Changing a minibinder against a colicin D immunity domain protein

The target is a colicin D immunity protein domain-containing protein from an unclassified Curtobacterium.

Target sequence: MIDDGTRARGNIAHAQRLILLLQSGATSFRVFCSEIENSLRELDGYFDAHGSLIDSWEYFETVNALMLESEAFRPDVRTVEQHVNRLRENLMRLSETSSGE

Starting binder sequence: MSRLEEERERREIRWEIIGELAEEFFEAIEEYAETHDPEEVKEEVEDDVEATIEEYDLSESEALVVEHRVGAQFEEVAEEMEQ

The predicted pose of the binder on its target:
């Protein structure tokens, strides 16, 4: 790997695009949960661990698992929006930190 | 060890605890239903789940798992009670 900082910035941008795709309706929530979980895993080690990012990662991982376990499972829409918004804000903050000195 | 790997390991330990709690709820629901109607069972289950979430300081995700699994068991029991 040439540069871990470049990889982190790339993964942040990817996660931000996933959020835009979800909010525009271009991807399903199920696909979003699967893809966002992987994106956040790739950011591991580059963000100061704080509860909001870990909580959102855990939330999407849990919802994805429950949807696989039960076709009838439906997450609460407002809770989903809450975590998406928290993730957006934290990704923006990480983007500023990763490009700073 | 990464931050997410640490949280995954903590979650694995807490998932064992959650499994034990869910098992206790399944047993209690079946026993309580023998002497109570579905609305009484529902209220007791909801109260017990809420108390458990607070007692064990379950995360939002852990609480979601408990609520879903216990709720599914209650629905099965409630359908049987109405027959």
């Amino acid at each position: 790997m040439i540069d871990d900082g470049t990889r982190a910035r790339g993964n942040i941008a990817h996660a931000q695009r996933l959020i835009l795709l979800l909010q525009s309706g271009a991807t399903s929530f199920r696909v979003f949960c699967s893809e966002i979980e992987n994106s956040l895993r790739e950011l591991d080690g580059y963000f100061d661990a704080h509860g909001s990012l870990i909580d959102s990662w855990e939330y999407f991982e849990t919802v994805n698992a429950l949807m696989l376990e039960s076709e009838a499972f439906r997450p609460d829409v407002r809770t989903v929006e809450q975590h998406v918004n928290r993730l957006r804000e934290n990704l923006m903050r990480l983007s500023e930190t990763s490009s700073g000195e | 060890m990464s931050r997410l790997e640490e949280e995954r390991e903590r979650r694995e330990i807490r998932w064992e605890i959650i499994g034990e709690l869910a098992e206790e709820f399944f047993e209690a629901i079946e026993e309580y239903a023998e002497t109570h109607d579905p609305e009484e069972v529902k209220e007791e289950v909801e109260d017990d789940v809420e108390a458990t979430i607070e007692e064990y300081d379950l995360s939002e995700s852990e609480a979601l798992v408990v609520e879903h699994r216990v709720g599914a068991q209650f629905e099965e029991v409630a359908e049987e009670m109405e027959q």

All structures and binding outcomes here are computed from predicted interfaces, not measured.

What happens when the binder takes E7R, E60D and E62R together?

Result: The candidate scores level with the start, which remains the running best. Binder Arg7 gives up packing against target Ile54, meeting Trp57 and forming salt bridges with Asp44 and Glu58. Binder Asp60 keeps the hydrogen bond to target His83, and binder Arg62 finds no steady partner. Lost backbone hydrogen bonds to target Asp44 may offset the gains.

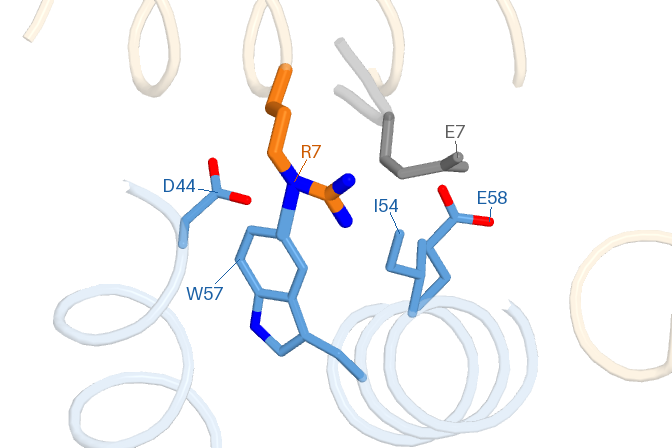
E7R near target Asp44, Ile54, Trp57 and Glu58, with the old binder overlaid on the new pose, the old side chain gray, the new one orange and target residues blue. Only one of the repeated predictions is pictured each time, with dashes for its possible hydrogen bonds; only those that persist from model to model count as bonds in the text.

How do R3A, R11K and R69M fare?

Result: They are predicted to weaken binding, and the binder's placement becomes uncertain. The original arginines reach target Asp44, Glu58, Glu61, Thr62 and Glu69. Removing positive charge may be costly on so acidic a surface, and lysine has fewer hydrogen-bond donors than arginine.

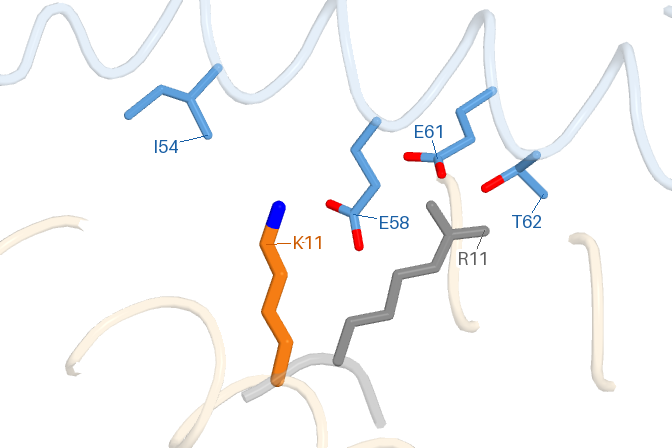
R11K beside target Glu58, Glu61 and Thr62.

What about R11M, S61Q and E62Y?

Result: The calculation disfavors them and settles on no reliable arrangement. Methionine cannot reproduce binder Arg11's salt bridge with target Glu61. Glutamine may also be too long where binder Ser61 rests against target Glu58 and Thr62, but the effects cannot be separated.

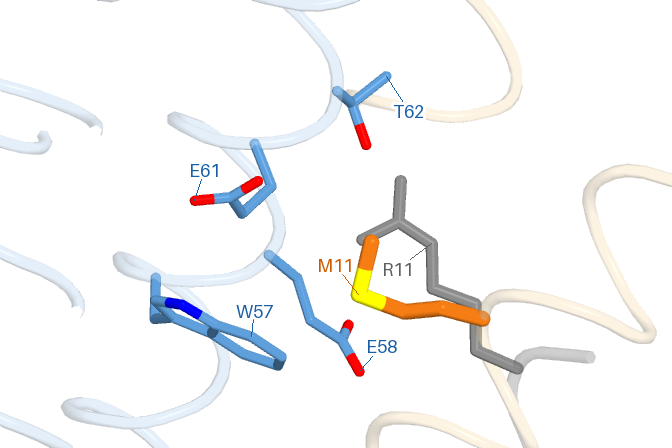
R11M beside target Trp57, Glu58, Glu61 and Thr62.

What does E12A do?

Result: Predicted binding is essentially unchanged, so the start stays. Neither glutamate nor alanine at this spot in the binder's first helix touches the target steadily.

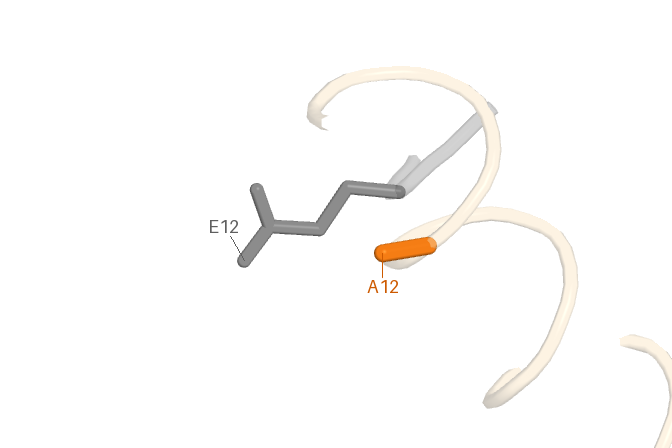
E12A, with no target residue near enough to draw.

How does E7R fare alone?

Result: It scores about even with the running best and is not kept. Binder Arg7 still lies against target Ile54 and adds salt bridges with Asp55 and Glu58, while binder Arg11 stops packing against that glutamate. Extra salt bridges do not automatically improve a prediction.

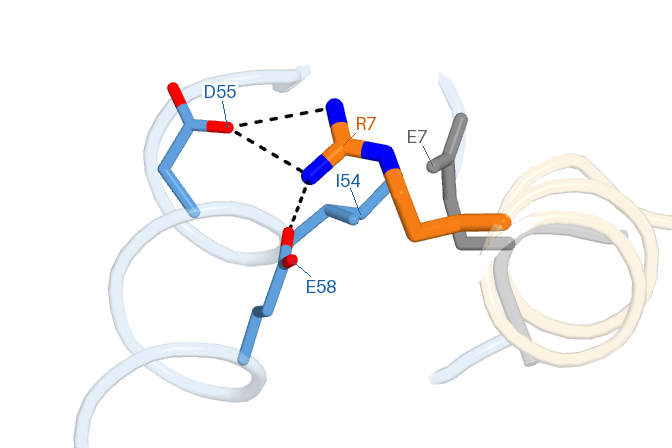
E7R beside target Ile54, Asp55 and Glu58.

What follows from S2K, in the binder's opening loop?

Result: The calculation has no clear preference, and serine stays. Binder Ser2 hydrogen-bonds to target Asp44, whereas lysine only grazes it, suggesting that this bond is dispensable.

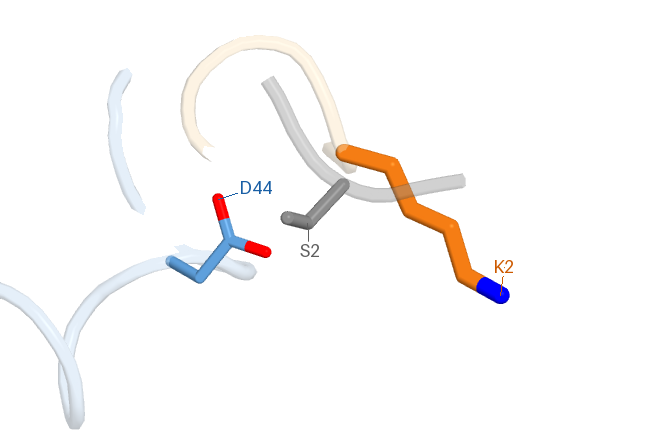
S2K beside target Asp44.

What happens with L4I and E5D, in the first helix?

Result: The modelled interaction gets stronger, and this candidate becomes the running best. Binder Leu4 lies against target Arg41, Asp44, Phe47 and Trp57. Isoleucine, which branches nearer the backbone, keeps Arg41 and Trp57 but exchanges the others for Glu37, Leu40 and Ile54. Binder Asp5 forms a salt bridge with target Arg41, where the longer glutamate has no steady contact. The packing, the charge pair or both could be responsible.

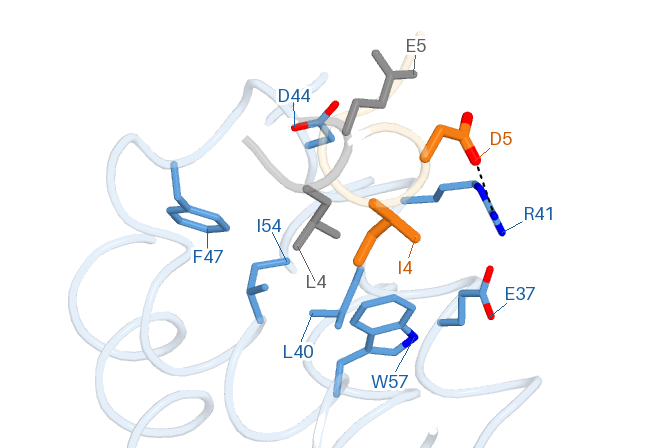
L4I and E5D among target Glu37, Leu40, Arg41, Asp44, Phe47, Ile54 and Trp57.

Where do R3A and R69W take this design?

Result: It scores far below the running best, with no dependable placement. Alanine removes the binder Arg3 side chain that now lies against target Ile54, and tryptophan cannot replace binder Arg69's salt bridge with target Glu69. Both losses may matter.

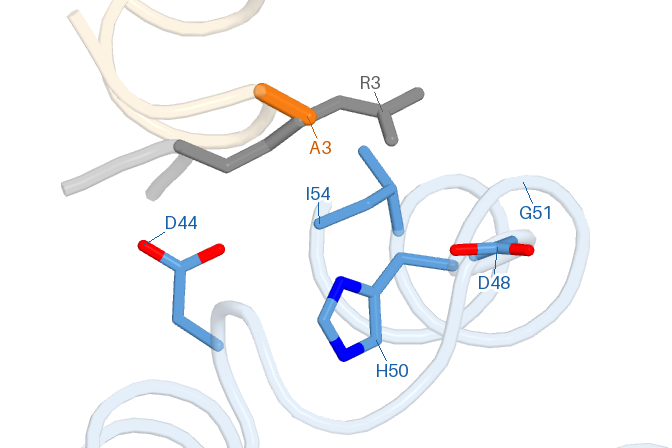
R3A overlaid on the earlier design's pose, near target Asp44, His50 and Ile54.

What is the effect of R8G with V65I?

Result: The pair is predicted to diminish binding, leaving the complex poorly defined. Binder Arg8 bridges target Glu37 and Glu61 and leans on Trp57, while binder Val65 only brushes target Thr62 and Leu66. Glycine, which lacks a side chain and tends to loosen helices, is a plausible but unproven cause.

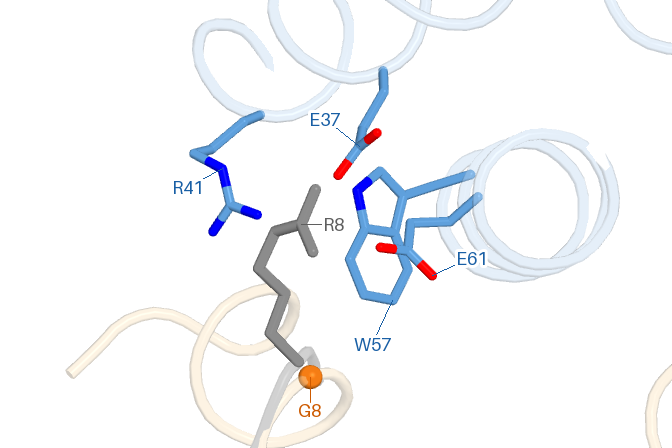
R8G beside target Glu37, Arg41, Trp57 and Glu61.

How do S2H, E60Y and L64F compare?

Result: They are strongly disfavored by the calculation, which cannot place the binder confidently. In the third helix, binder Glu60 hydrogen-bonds to target His83, and binder Leu64 fits against target Leu66 and Phe73. Aromatic rings may crowd this patch. Binder Ser2 has little contact to lose.

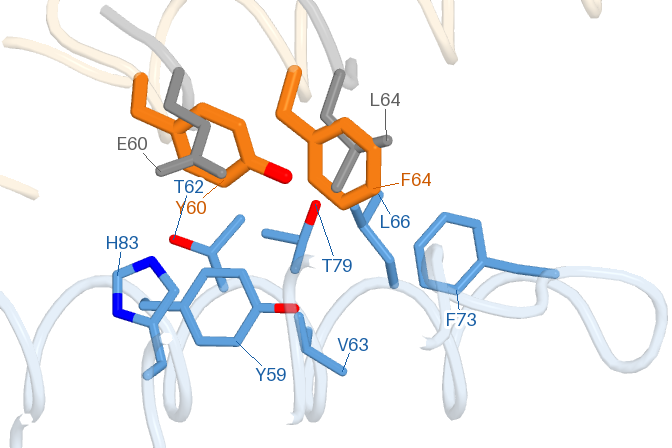
L64F and E60Y near target Tyr59, Leu66, Phe73 and His83.

And E7D with S61F?

Result: The modelled interaction gets much weaker and its geometry unclear. Aspartate shortens the reach of binder Glu7, which touches target Ile54 and Trp57. Phenylalanine may not fit where the small binder Ser61 sits against target Thr62.

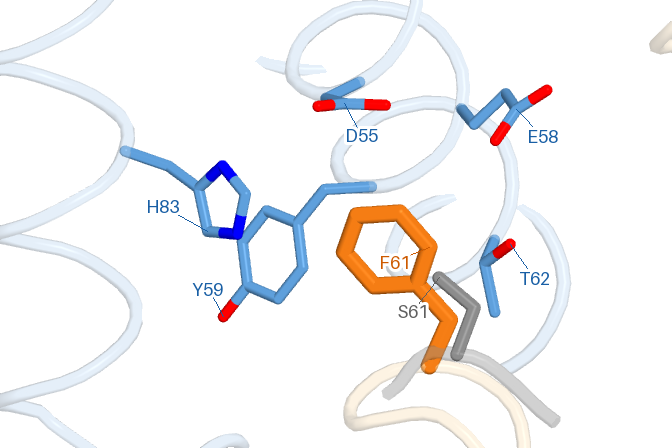
S61F near target Glu58, Tyr59 and Thr62.

What comes of R3H, R11Y and E60Y?

Result: This candidate scores far below the running best and has no trustworthy pose. Rings replace flexible, charged binder side chains: Arg3 at target Ile54, Arg11 at target Glu61 and Thr62, and Glu60 at target Tyr59 and His83. Altered shape and lost charge could both contribute.

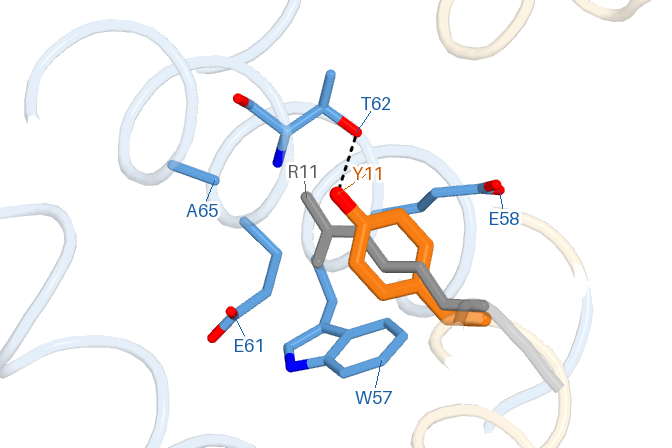
R11Y near target Trp57, Glu58, Glu61 and Thr62.

What do R3S and S61M do?

Result: They are predicted to weaken binding greatly, and the new contacts cannot be read reliably. Serine lacks binder Arg3's reach toward target Ile54, and methionine adds bulk beside target Thr62. Every enlargement of binder Ser61 so far accompanies a decline, suggesting limited room, though none comes alone.

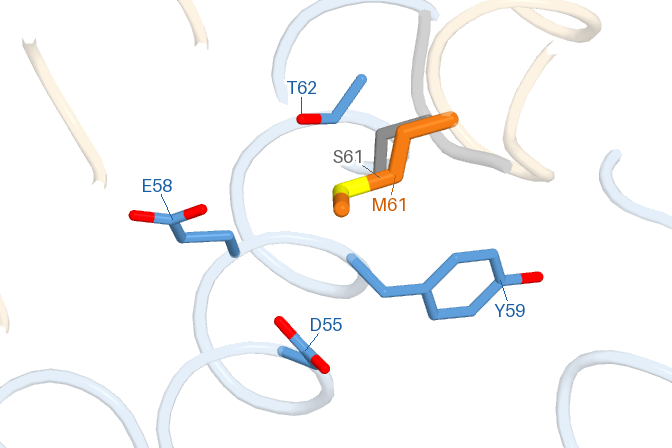
S61M near target Asp55, Glu58, Tyr59 and Thr62.

How does the design respond to R3L, R8W and R11N?

Result: The calculation heavily disfavors the candidate and finds no convincing placement. The binder's first helix loses arginines facing target Asp44, Glu37 and Glu61. Neutral replacements probably complement this acidic stretch poorly.

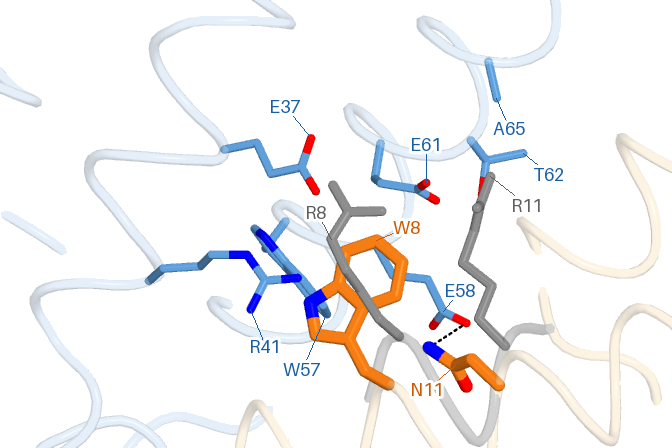
R8W and R11N near target Glu37, Trp57, Glu61 and Thr62.

What does R3A do by itself?

Result: It scores below the running best and is set aside. Binder Ala3 keeps the backbone hydrogen bond to target Asp44 but loses the packing against Ile54. Despite some new contacts nearby, binder Ile4 also loses touch with target Glu37 and Leu40, so the arginine may help seat its neighbour in this design.

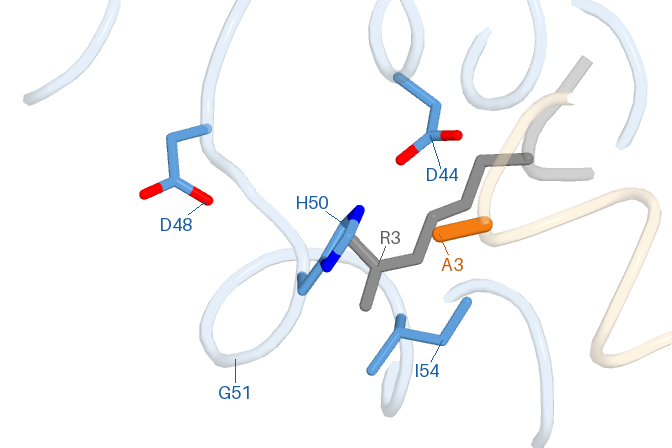
R3A near target Asp44, His50 and Ile54.

What if R3A comes with E7R and Y32L?

Result: The combination is predicted to boost binding and becomes the running best. Binder Arg7 keeps glutamate's packing against target Ile54 and Trp57 and adds salt bridges with Asp55 and Glu58. Binder Ala3 holds the backbone bond to target Asp44, binder Ser61 gains a hydrogen bond to the backbone of target Tyr59, and binder position 32 still has no steady contact.

Alone, R3A is disfavored, and E7R is neutral in the starting design. The changes may depend on one another or on binder Ile4 and Asp5, or Y32L may act through the binder's fold.

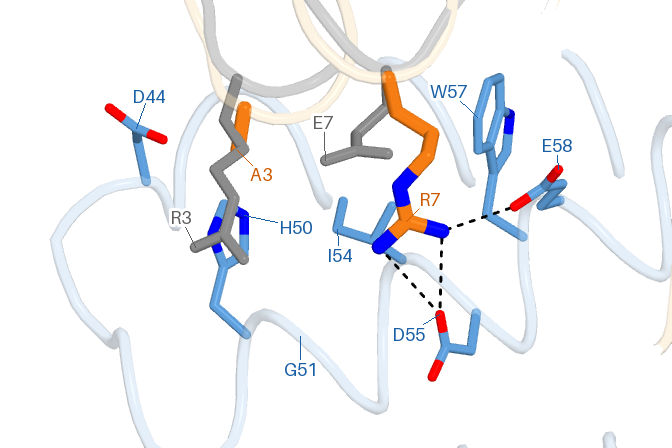
E7R and R3A near target Asp44, Ile54, Asp55, Trp57 and Glu58.

What about E82A, near the end of the binder's third helix?

Result: The calculation favors it, and it joins the running best. Neither side chain contacts the target steadily. Elsewhere, binder Glu62 no longer sits near the like-charged target Glu58, but binder Ser61 loses its new hydrogen bond and binder Glu60 its packing against target His83. The contacts do not clearly explain the gain.

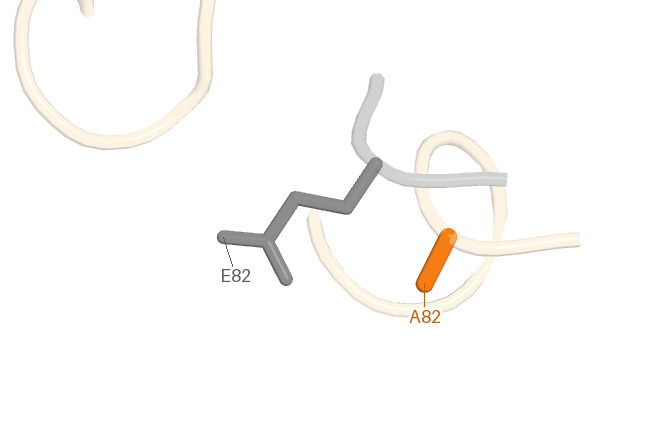
E82A, with no target residue near enough to draw.

How do W15R, S59N and E62A fare?

Result: They are predicted to strengthen binding and are carried forward. In a binder loop, Asn59 hydrogen-bonds to target Glu58, which serine only skims. Binder Arg15 gives up tryptophan's contact with target Thr62, and binder Ala62, like the glutamate before it, has no steady partner. Binder Arg10 and Arg14 now engage target His50 and Glu58 respectively, while binder Arg11 loses its hydrogen bond to target Thr62. A less negative binder may suit this acidic site, but no change is isolated.

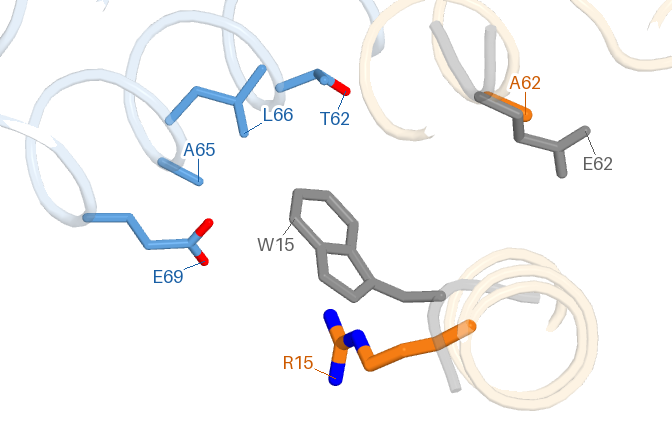
W15R and E62A near target Thr62, Ala65, Leu66 and Glu69.

That candidate is the overall best and scores far above the start, with a confidently predicted interface. It carries R3A, L4I, E5D, E7R, W15R, Y32L, S59N, E62A and E82A.

Final binder sequence: MSAIDERRERREIRREIIGELAEEFFEAIEELAETHDPEEVKEEVEDDVEATIEEYDLNESAALVVEHRVGAQFEEVAEEMAQ

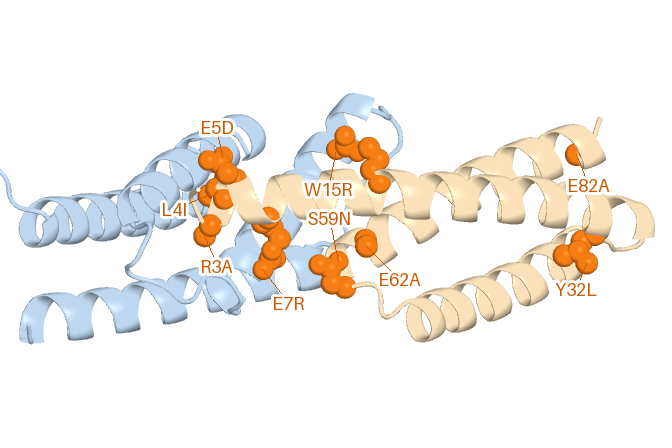
The whole final complex, with the target pale blue, the binder pale orange and side chains that differ from the start as orange spheres.

What does this target want from a binder? Along the first helix, the predictions favor a branched hydrophobic residue supported by complementary charges. Binder Ile4 sits among target Leu40, Ile54 and Trp57, and binder Asp5 pairs with target Arg41. Binder Arg7 and Arg8 lean on target Trp57 while bridging to Asp55, Glu58, Glu37 and Glu61. Binder Arg11, Arg14 and the loop residue Asn59 also gather around target Glu58.

Along the third helix, the favored designs keep an acidic residue at binder position 60 for target His83 and a small one at 61 for target Thr62. Binder Leu64 and His68 cover the hydrophobic target Leu66 and Phe73, and binder Arg69 pairs with target Glu69.

The predictions argue against replacing binder Arg8, Arg11 or Arg69, enlarging Ser61, or putting aromatic rings at binder positions 60 and 64, although each warning rests on combined changes. Alanine at binder position 3 is favored only in particular company, so a change is best judged in the design that will carry it.